The target was the sigma 54 modulation protein / S30EA ribosomal protein from Thermomonosporaceae.

Target sequence: MSHQQAPLPAIRVTVSKQVAPEDVDRAREVIIRVLAHAPDPVLSVHLTLGVLADPAVPNPAMVSVRVDLNGRPVNAHAAGPVMPHAVALTGERLRNRLEHMSRDRRARRGHHHATAFEEADR

Starting antibody Fv, with VH and VL each numbered sequentially: VH: QVQLVQSGAEVKKPGASVKVSCKASGYTSTDLYMHWVRQAPGQGLEWMGRISPRSGSTKYAPRLQDRVTMTRDTSTSTVYMELSSLRSEDTAVYYCAREEDYALAYWGQGTTVTVSS VL: DVVMTQSPLSLPVTLGQPASISCKSSQSLSHSDDHGFLNWFQQRPGQSPRRLIYHVSRRDSGVPDRFSGSGSGTDFTLKISRVEAEDVGVYYCMQSLHFPPTFGQGTRLEIK

Structure prediction before any mutation:
């Protein structure tokens, strides 16, 4: 079961005013493509993008995503010097979380809650 | 399995306009950007602009922005690129390409536009 | 605009031998702990470009493993470990981080 059977829910997006619309579009598409391979039904997705205004901050672009994967929260986040970097890294981290969960689901022994949360905090 | 099918070859005179279509199939989302890239005979690739099929939002290469217009029709999954005030140096193959992962993942077959008197 | 400079522009190669194509950008395409936004395309004679590699080193679906990409910052390389006849064509790098997206001039690979 490598592909979810229902369409993804609409992604709820929260953005700061400094975020260009094209960065929102691209972040949405990256997350959709990653979630196309989710091991369980996706019930909700919340995507947050922001840019810190302080020029002294080296990684002011910030992206986070929170996914309700059949009642189990899965999240990923990243920062970068520009939005494309934060977006790509968030997508990669979400993908890694989902791939880990797919292996764990196939080998399942009943401790998946703690593992998923610990990986998401990084 | 995205397929992009473009309209046929065009022969135009200087000063005219051309409108090239690109129909997407196998992927019906209007959220991915469609880009247009052209290639003059024997030359490299030149990015022209892109359009969101979902919102219709456009962004054009600065060198072309006063002559290029991109539009879309969501009911037919088709985007269009129109180039006005044609010159002989606009003779090229015009490609549409679908964005994935900040790259042009799928390309149409190309549309040859010849501008000659 | 970010200038993408490829070398060599013409690359004659003997079948079965390795090939290496350099692409240099006028601005950095790599950032902390991640891939750059450098892509490689192949254009066979008479065909549309085809994506080979994205994010510096990720092979697209259906691309043989003899193709590999590497690099960081401003210096990137496409390698073909053993050139086959079907590899004839022009190879382009493209950056997709800085607006507008820009391409290298192309490298024509030919069998000698």
């Amino acid at each position: 079961m490598s592909h979810q059977q229902a369409p993804l829910p609409a992604i709820r997006v929260t953005v700061s005013k400094q975020v260009a619309p094209e960065d929102v579009d691209r972040a949405r598409e990256v997350i959709i493509r990653v979630l196309a391979h989710a091991p369980d039904p996706v019930l909700s997705v919340h995507l947050t993008l922001g840019v810190l205004a302080d020029p002294a901050v080296p990684n002011p672009a910030m992206v986070s995503v929170r996914v309700d994967l059949n009642g189990r929260p899965v999240n990923a986040h990243a920062a970068g010097p520009v939005m494309p970097h934060a977006v790509a890294l968030t997508g990669e981290r979400l993908r890694n979380r989902l791939e880990h969960m797919s292996r764990d689901r196939r080998a399942r022994r009943g401790h998946h809650h703690a593992t998923a949360f610990e990986e998401a905090d990084r | 399995q995205v397929q992009l099918v473009q309209s046929g070859a065009e022969v135009k005179k200087p000063g005219a306009s051309v409108k090239v279509s690109c129909k997407a199939s196998g992927y019906t989302s209007t959220d991915l950007y469609m880009h247009w890239v052209r290639q003059a005979p024997g030359q490299g690739l030149e990015w022209m602009g892109r359009i969101s099929p979902r919102s219709g939002s456009t962004k054009y290469a600065p060198r072309l922005q006063d002559r290029v217009t991109m539009t879309r029709d969501t009911s037919t999954s088709t985007v269009y690129m129109e180039l006005s005030s044609l010159r002989s140096e606009d003779t090229a193959v015009y490609y549409c390409a679908r964005e994935e992962d900040y790259a042009l993942a799928y390309w149409g077959q190309g549309t040859t536009v010849t501008v000659s008197s | 605009d970010v200038v993408m400079t490829q070398s060599p522009l013409s690359l004659p190669v003997t079948l079965g031998q390795p090939a290496s194509i350099s692409c240099k950008s006028s601005q950095s395409l790599s950032h902390s702990d991640d891939h750059g936004f450098l892509n490689w395309f192949q254009q066979r004679p008479g065909q549309s470009p085809r994506r080979l590699i994205y994010h510096v080193s990720r092979r697209d679906s259906g691309v043989p493993d003899r193709f590999s990409g590497s690099g960081s910052g401003t210096d990137f390389t496409l390698k073909i470990s053993r050139v086959e006849a079907e590899d004839v064509g022009v190879y382009y790098c493209m950056q997709s981080l800085h607006f507008p997206p820009t391409f290298g001039q192309g490298t024509r690979l030919e069998i000698k």

All structures and outcomes described here were computed predictions, and none was measured.

The first mutant carried VH Y33F. In CDR-H1, the tyrosine lay against target E22, D25 and R26 and hydrogen-bonded to D25. Against the starting template, the mutant won on predicted affinity. The phenylalanine kept the contacts with E22 and R26, while VH T30 gained one with target E29 and VL H31 lost a backbone hydrogen bond to target H85. The hydroxyl was apparently dispensable, although the contacts did not clearly explain the gain. This mutant became the template.

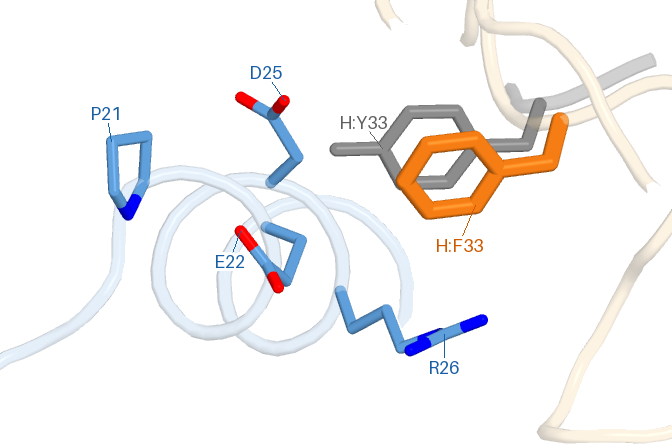
VH Y33F is shown with the old side chain in gray, the new one in orange, and target E22, D25 and R26 in blue. Dashes in these pictures mark polar contacts in a single prediction; the description keeps to bonds found in a majority of the models.

VH Y102A replaced a CDR-H3 tyrosine that rested on target R26, P84 and V87. Predicted affinity worsened sharply, and the template was kept. No reliable binding pose emerged, probably because a methyl group could not fill the space that the ring had occupied between two target helices.

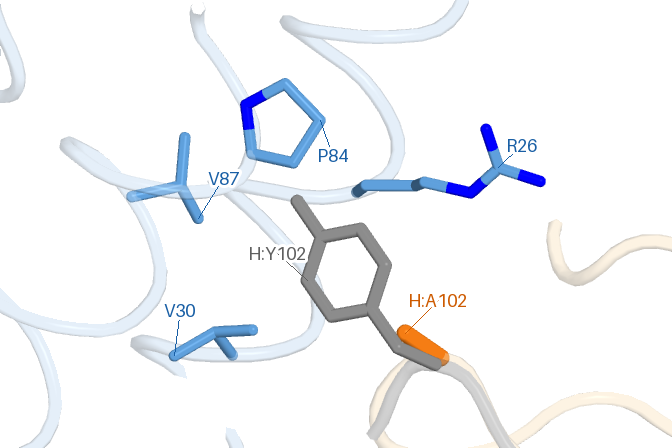
VH Y102A is overlaid on the template pose beside target R26, V30, P84 and V87.

VH Y102D put an acid at the same site, near target R26. Applied to the template, it was predicted to be highly detrimental to binding and was dropped. The complex could not be modelled with confidence. Any attraction to the arginine was presumably outweighed by lost packing and the cost of placing a charge beside proline and valine.

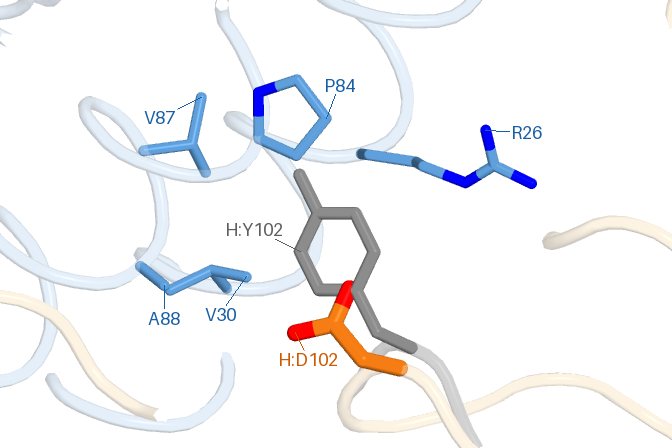
VH Y102D is overlaid on the template pose among target R26, V30, P84, V87 and A88.

VH F33N exchanged the ring lying on target E22 and R26 for a small amide. With this substitution, the Fv was expected to bind far less strongly, so phenylalanine stayed. The pose was uncertain, but asparagine was probably too short and polar to cover the aliphatic stems of those charged side chains.

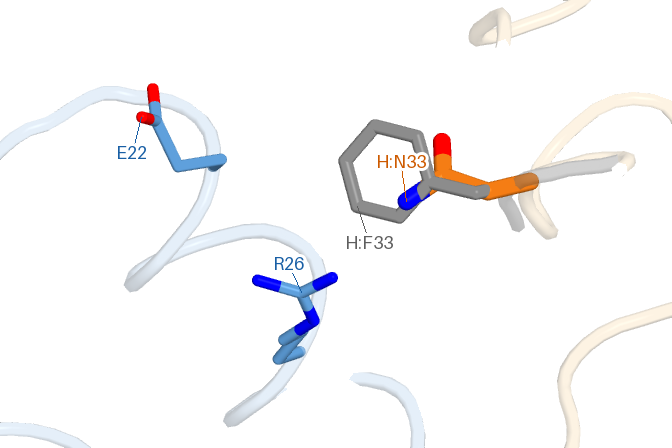
VH F33N is overlaid on the template pose next to target E22 and R26.

VH D101G removed a CDR-H3 carboxylate that formed a salt bridge with target R33 while lying near the like-charged target E29. Against the template, the mutant lost heavily on predicted affinity and was discarded. It gave no dependable pose. Glycine offered no side chain to engage the target and may also have loosened the loop.

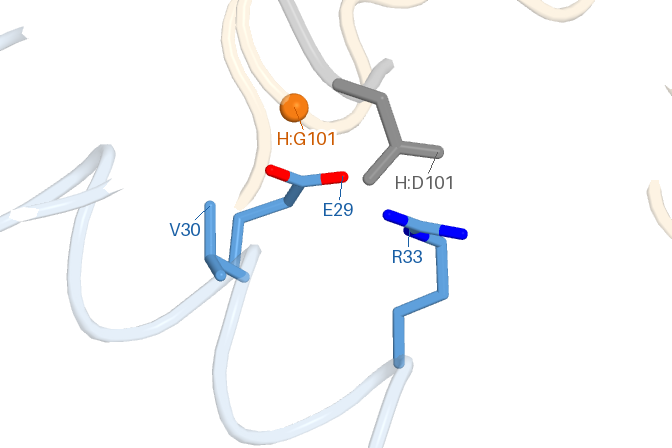
VH D101G is shown with target E29, V30 and R33.

VH T28P altered a CDR-H1 residue that made no consistent contact with the target. Computed affinity worsened, and threonine was retained. The proline made no lasting contact either, so any effect was presumably indirect, perhaps through a restricted loop backbone.

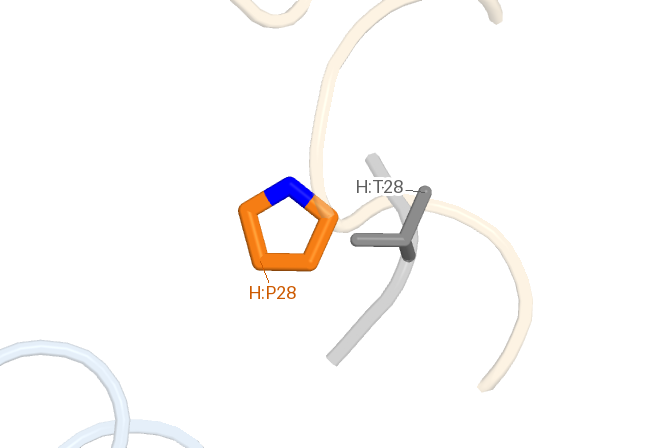
VH T28P is shown with the template overlaid on the mutant pose and no target residue close enough to draw.

VH S29R enlarged the neighboring serine, which only grazed target I32. This substitution was predicted to be detrimental to binding and was not kept. The arginine also merely brushed I32, and VH E99 gained packing against target R26. These contacts did not account for the decline.

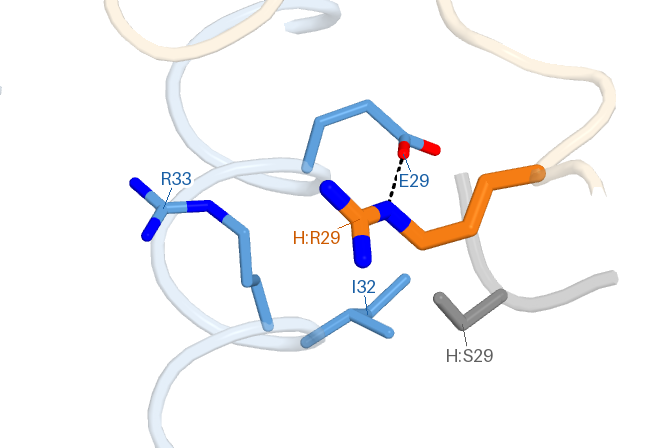
VH S29R is shown near target E29, I32 and R33, with the template overlaid on the mutant pose.

VL H31Y changed a CDR-L1 histidine that touched target H85, A88 and L89. With tyrosine there, the Fv was expected to bind more strongly. The larger ring kept those partners and reached target E92, which also gained a hydrogen bond from VL S32. Elsewhere, VH R54 formed a salt bridge with target D25 and VH D101 settled against target R33, although VH T30 left target E29. Fuller coverage of the helix bearing E92 was a likely reason for the gain, and the mutant became the template.

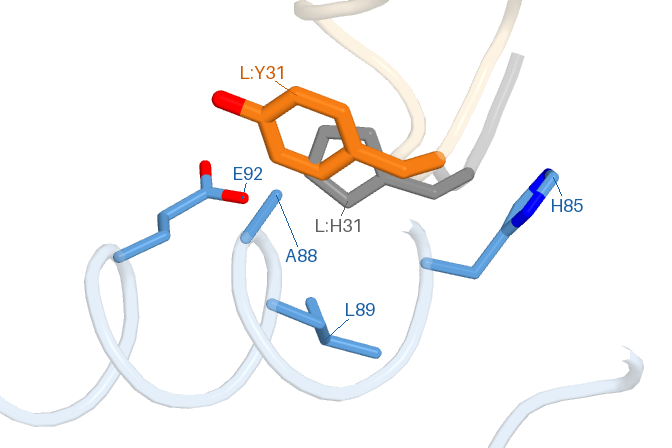
VL H31Y is shown against target H85, A88, L89 and E92.

The next mutant combined VH F33Y and Y102F with VL H35I and R58N. In the template, VH F33 touched target E22 and R26, and VH Y102 touched target R26, P84 and V87. VL H35 in CDR-L1 skimmed target E92, while VL R58 in CDR-L2 lay against target R95 despite their like charges. The mutant lost by a wide margin on predicted affinity and was set aside. Both VH rings kept their partners, with F102 adding target A88, but VL N58 had no stable contact. The pose shifted as VL I35 met target A88, L89 and E92, and VL Y31 exchanged A88 and L89 for target P81. No single substitution could be blamed.

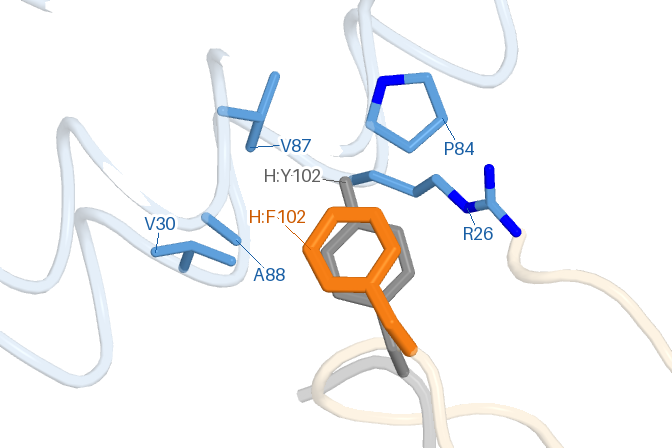
VH Y102F is shown with target R26, V30, P84, V87 and A88.

Another mutant joined VH R54N and Y102F to VL S32D and S96T. VH R54 in CDR-H2 had paired with target D25, VH Y102 had occupied its site between the helices, and VL S32 had hydrogen-bonded to target E92. VL S96 in CDR-L3 had no regular partner. Predicted affinity was roughly maintained, and the template stood. VH N54 lost the salt bridge, and VL D32 placed a negative charge near E92. However, VH F102 added target A88, VH T30 reached target E29 and I32, and VL R58 paired with E92. Gains and losses may have balanced, and the hydroxyl at VH 102 seemed inessential.

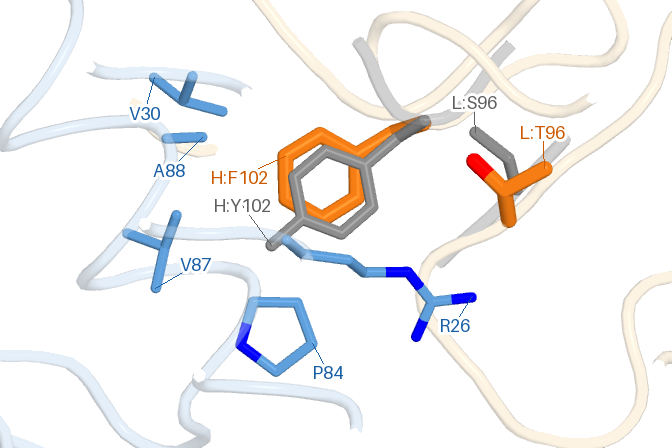
VH Y102F and VL S96T are shown with target R26, V30, P84, V87 and A88.

VL H35I was then made alone, replacing the histidine that lightly touched target E92. Applied to this template, it was predicted to be detrimental to binding and was not adopted. The isoleucine contacted target H85, A88, L89 and E92, but the pose moved. VL Y31 again left A88 and L89 for target P81, and VL S30 lost its backbone hydrogen bond to H85. The isoleucine and tyrosine appeared to compete for the same surface.

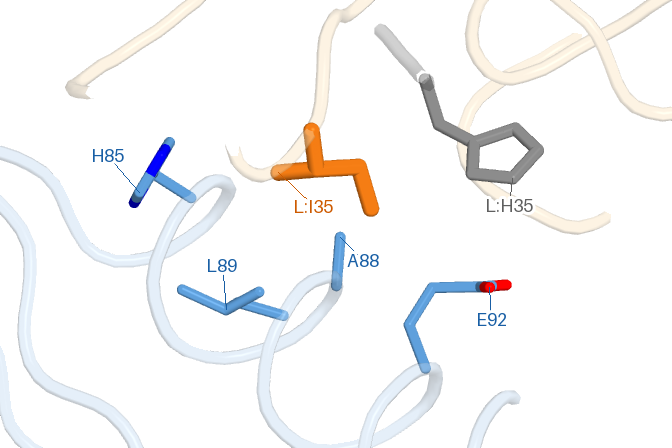
VL H35I is shown beside target H85, A88, L89 and E92.

VH R54N, VH Y102F and VL S32D were next combined with VH E100D. The first three positions had the template contacts already described, while VH E100 in CDR-H3 lay along target R33 and formed a salt bridge with it. So altered, the Fv was expected to bind far less strongly, and the template was retained. The shorter VH D100 kept the bridge but lost the packing and approached the negative target E29. VH F102 added target V30, VH N54 again lost target D25, and VL D32 faced target E92, which VL Y31 no longer touched. Comparison with the similar mutant that tied cast suspicion on VH E100D, although VL S96T was also absent here.

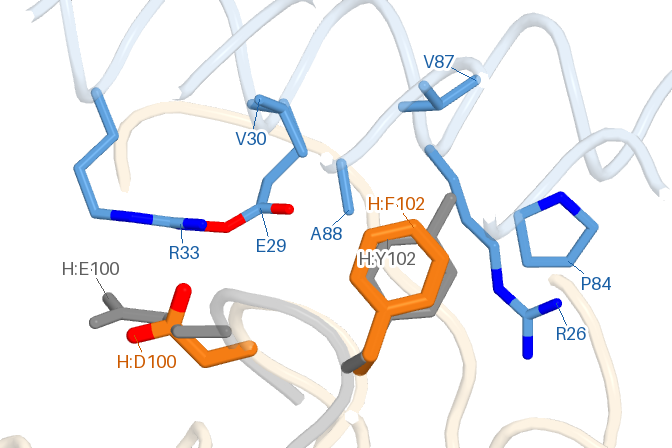
VH Y102F and E100D are shown with target R26, E29, V30, R33, P84 and V87.

A further mutant carried VH L32S, F33Y and D101Y with VL H35I. Beforehand, VH L32 in CDR-H1 rested on target E29, VH F33 touched target E22 and R26, and VL H35 grazed target E92. VH D101 paired with target R33 and made a backbone hydrogen bond to E29, close to that residue's negative charge. Against the template, the mutant won on predicted affinity.

VH Y101 preserved the backbone bond, spread across target V30, R33, V34 and R95, and hydrogen-bonded to R95. VH Y33 regained its hydrogen bond to target D25, VH S32 scarcely reached E29, and VL I35 covered target H85, A88 and L89. In the shifted pose, VH D31 met target R28 and I32, while VH R54 lost its salt bridge. Broader packing and reduced repulsion at VH 101 offered a plausible explanation, but that substitution was not tested alone. All four passed into the new template.

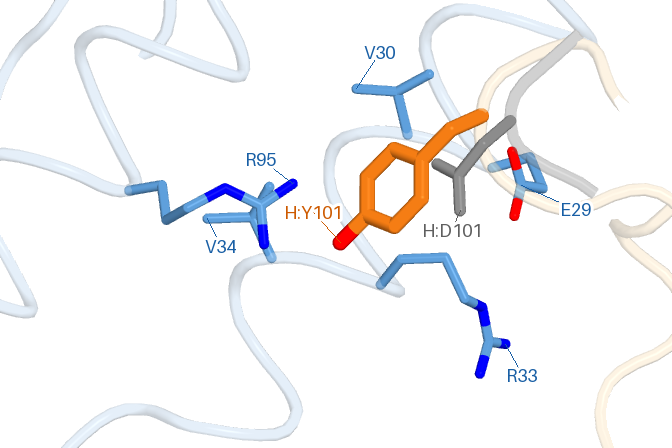
VH D101Y is shown among target E29, V30, R33, V34 and R95.

VH K59R replaced a CDR-H2 lysine that formed a salt bridge with target E22. Modelled affinity was essentially maintained, and the template kept its lysine. Arginine made the same bridge, suggesting that either positive side chain served.

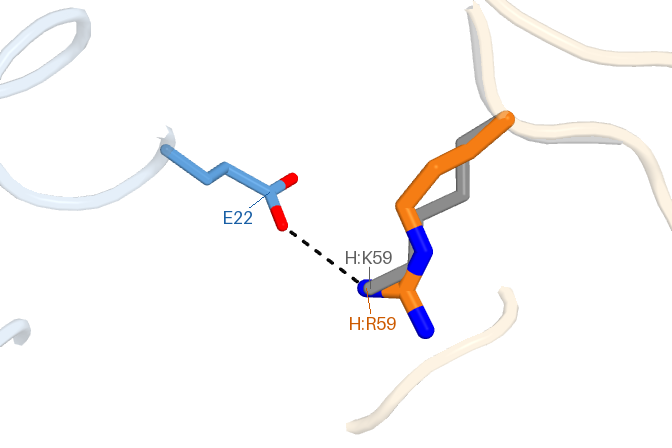
VH K59R is shown with target E22.

VH Y102L put an aliphatic side chain in place of the ring that now contacted target R26, V30, P84 and V87. The substitution was predicted to be severely detrimental to binding and was rejected. No trustworthy pose was obtained. Hydrophobicity alone seemed insufficient, perhaps because branched leucine lacked the reach and flat face of a ring.

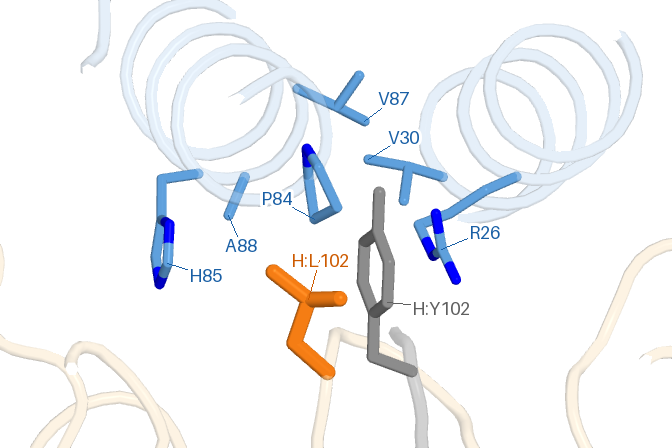
VH Y102L is shown with target R26, V30, P84, H85, V87 and A88.

VH K59R, E99Q and E100W were made together with VL R58W. The original residues formed salt bridges with target E22, R26, R33 and E92, respectively. With these substitutions, the Fv was expected to bind much less strongly, and none was kept. The model could not place the mutant reliably. Since VH K59R alone had been neutral, the lost charges or the bulky tryptophans were likelier causes.

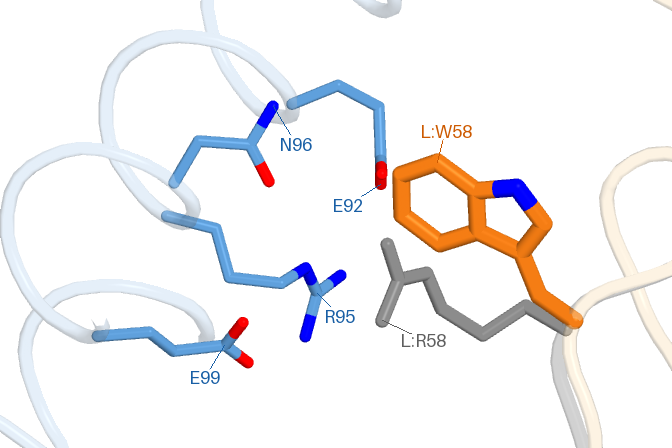
VL R58W is overlaid on the template pose near target E92, R95 and N96.

VH Y102P substituted proline for the tyrosine seated on target R26, V30, P84 and V87. Against the template, the mutant lost heavily on predicted affinity and was discarded. Its pose was unresolved. Proline removed the aromatic surface and may also have distorted CDR-H3.

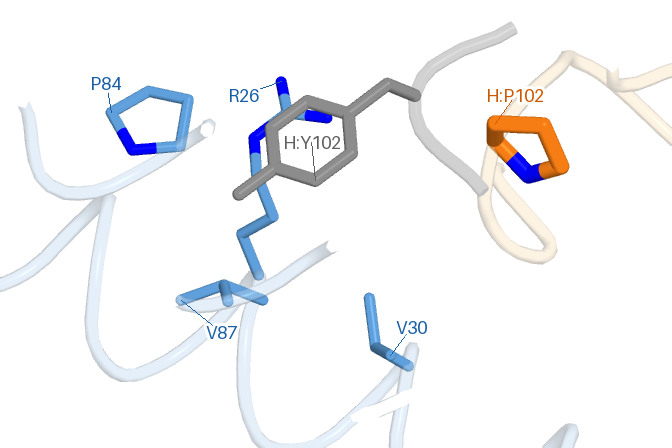
VH Y102P is shown beside target R26, V30, P84 and V87.

The best design of the series differed from the start by VH L32S, VH D101Y, VL H31Y and VL H35I, with VH 33 having returned to tyrosine. Its predicted affinity was far better than that of the starting Fv, and its interface was modelled with confidence.

Final sequence: VH: QVQLVQSGAEVKKPGASVKVSCKASGYTSTDSYMHWVRQAPGQGLEWMGRISPRSGSTKYAPRLQDRVTMTRDTSTSTVYMELSSLRSEDTAVYYCAREEYYALAYWGQGTTVTVSS VL: DVVMTQSPLSLPVTLGQPASISCKSSQSLSYSDDIGFLNWFQQRPGQSPRRLIYHVSRRDSGVPDRFSGSGSGTDFTLKISRVEAEDVGVYYCMQSLHFPPTFGQGTRLEIK

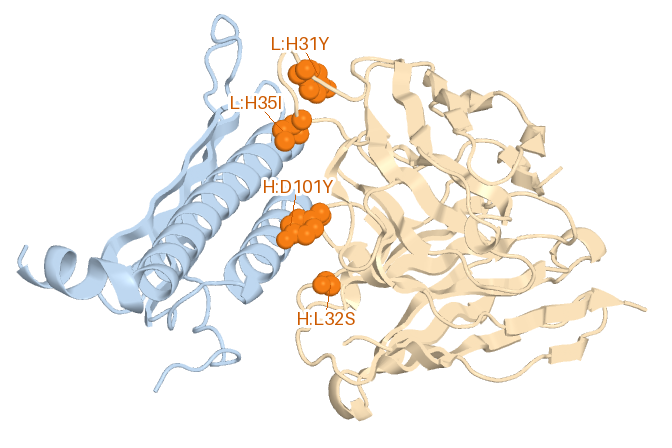
The final complex is shown with the target in pale blue, the Fv in pale orange, and side chains that differ from the start as orange spheres.

For this target, the predictions favored aromatic rings laid across two helices and flanked by complementary charges. VH 102 needed a ring against target R26, V30, P84 and V87, with tyrosine retained and phenylalanine tolerated in one combination. VH 33 suited either ring over target E22 and R26. Tyrosine was preferred to histidine at VL 31, beside target H85, while VL F37 and L97, never varied, covered target P84. Tyrosine at VH 101 and isoleucine at VL 35 were favored as part of a combination, although the isoleucine alone was unfavorable.

Around these residues, the favored designs kept a positive side chain at VH 59 for target E22, glutamates at VH 99 and 100 for target R26 and R33, and arginine at VL 58 near target E92. The predictions argued against nonaromatic residues at VH 102, asparagine at VH 33, glycine at VH 101, proline at VH 28, arginine at VH 29, and giving up several salt bridges at once.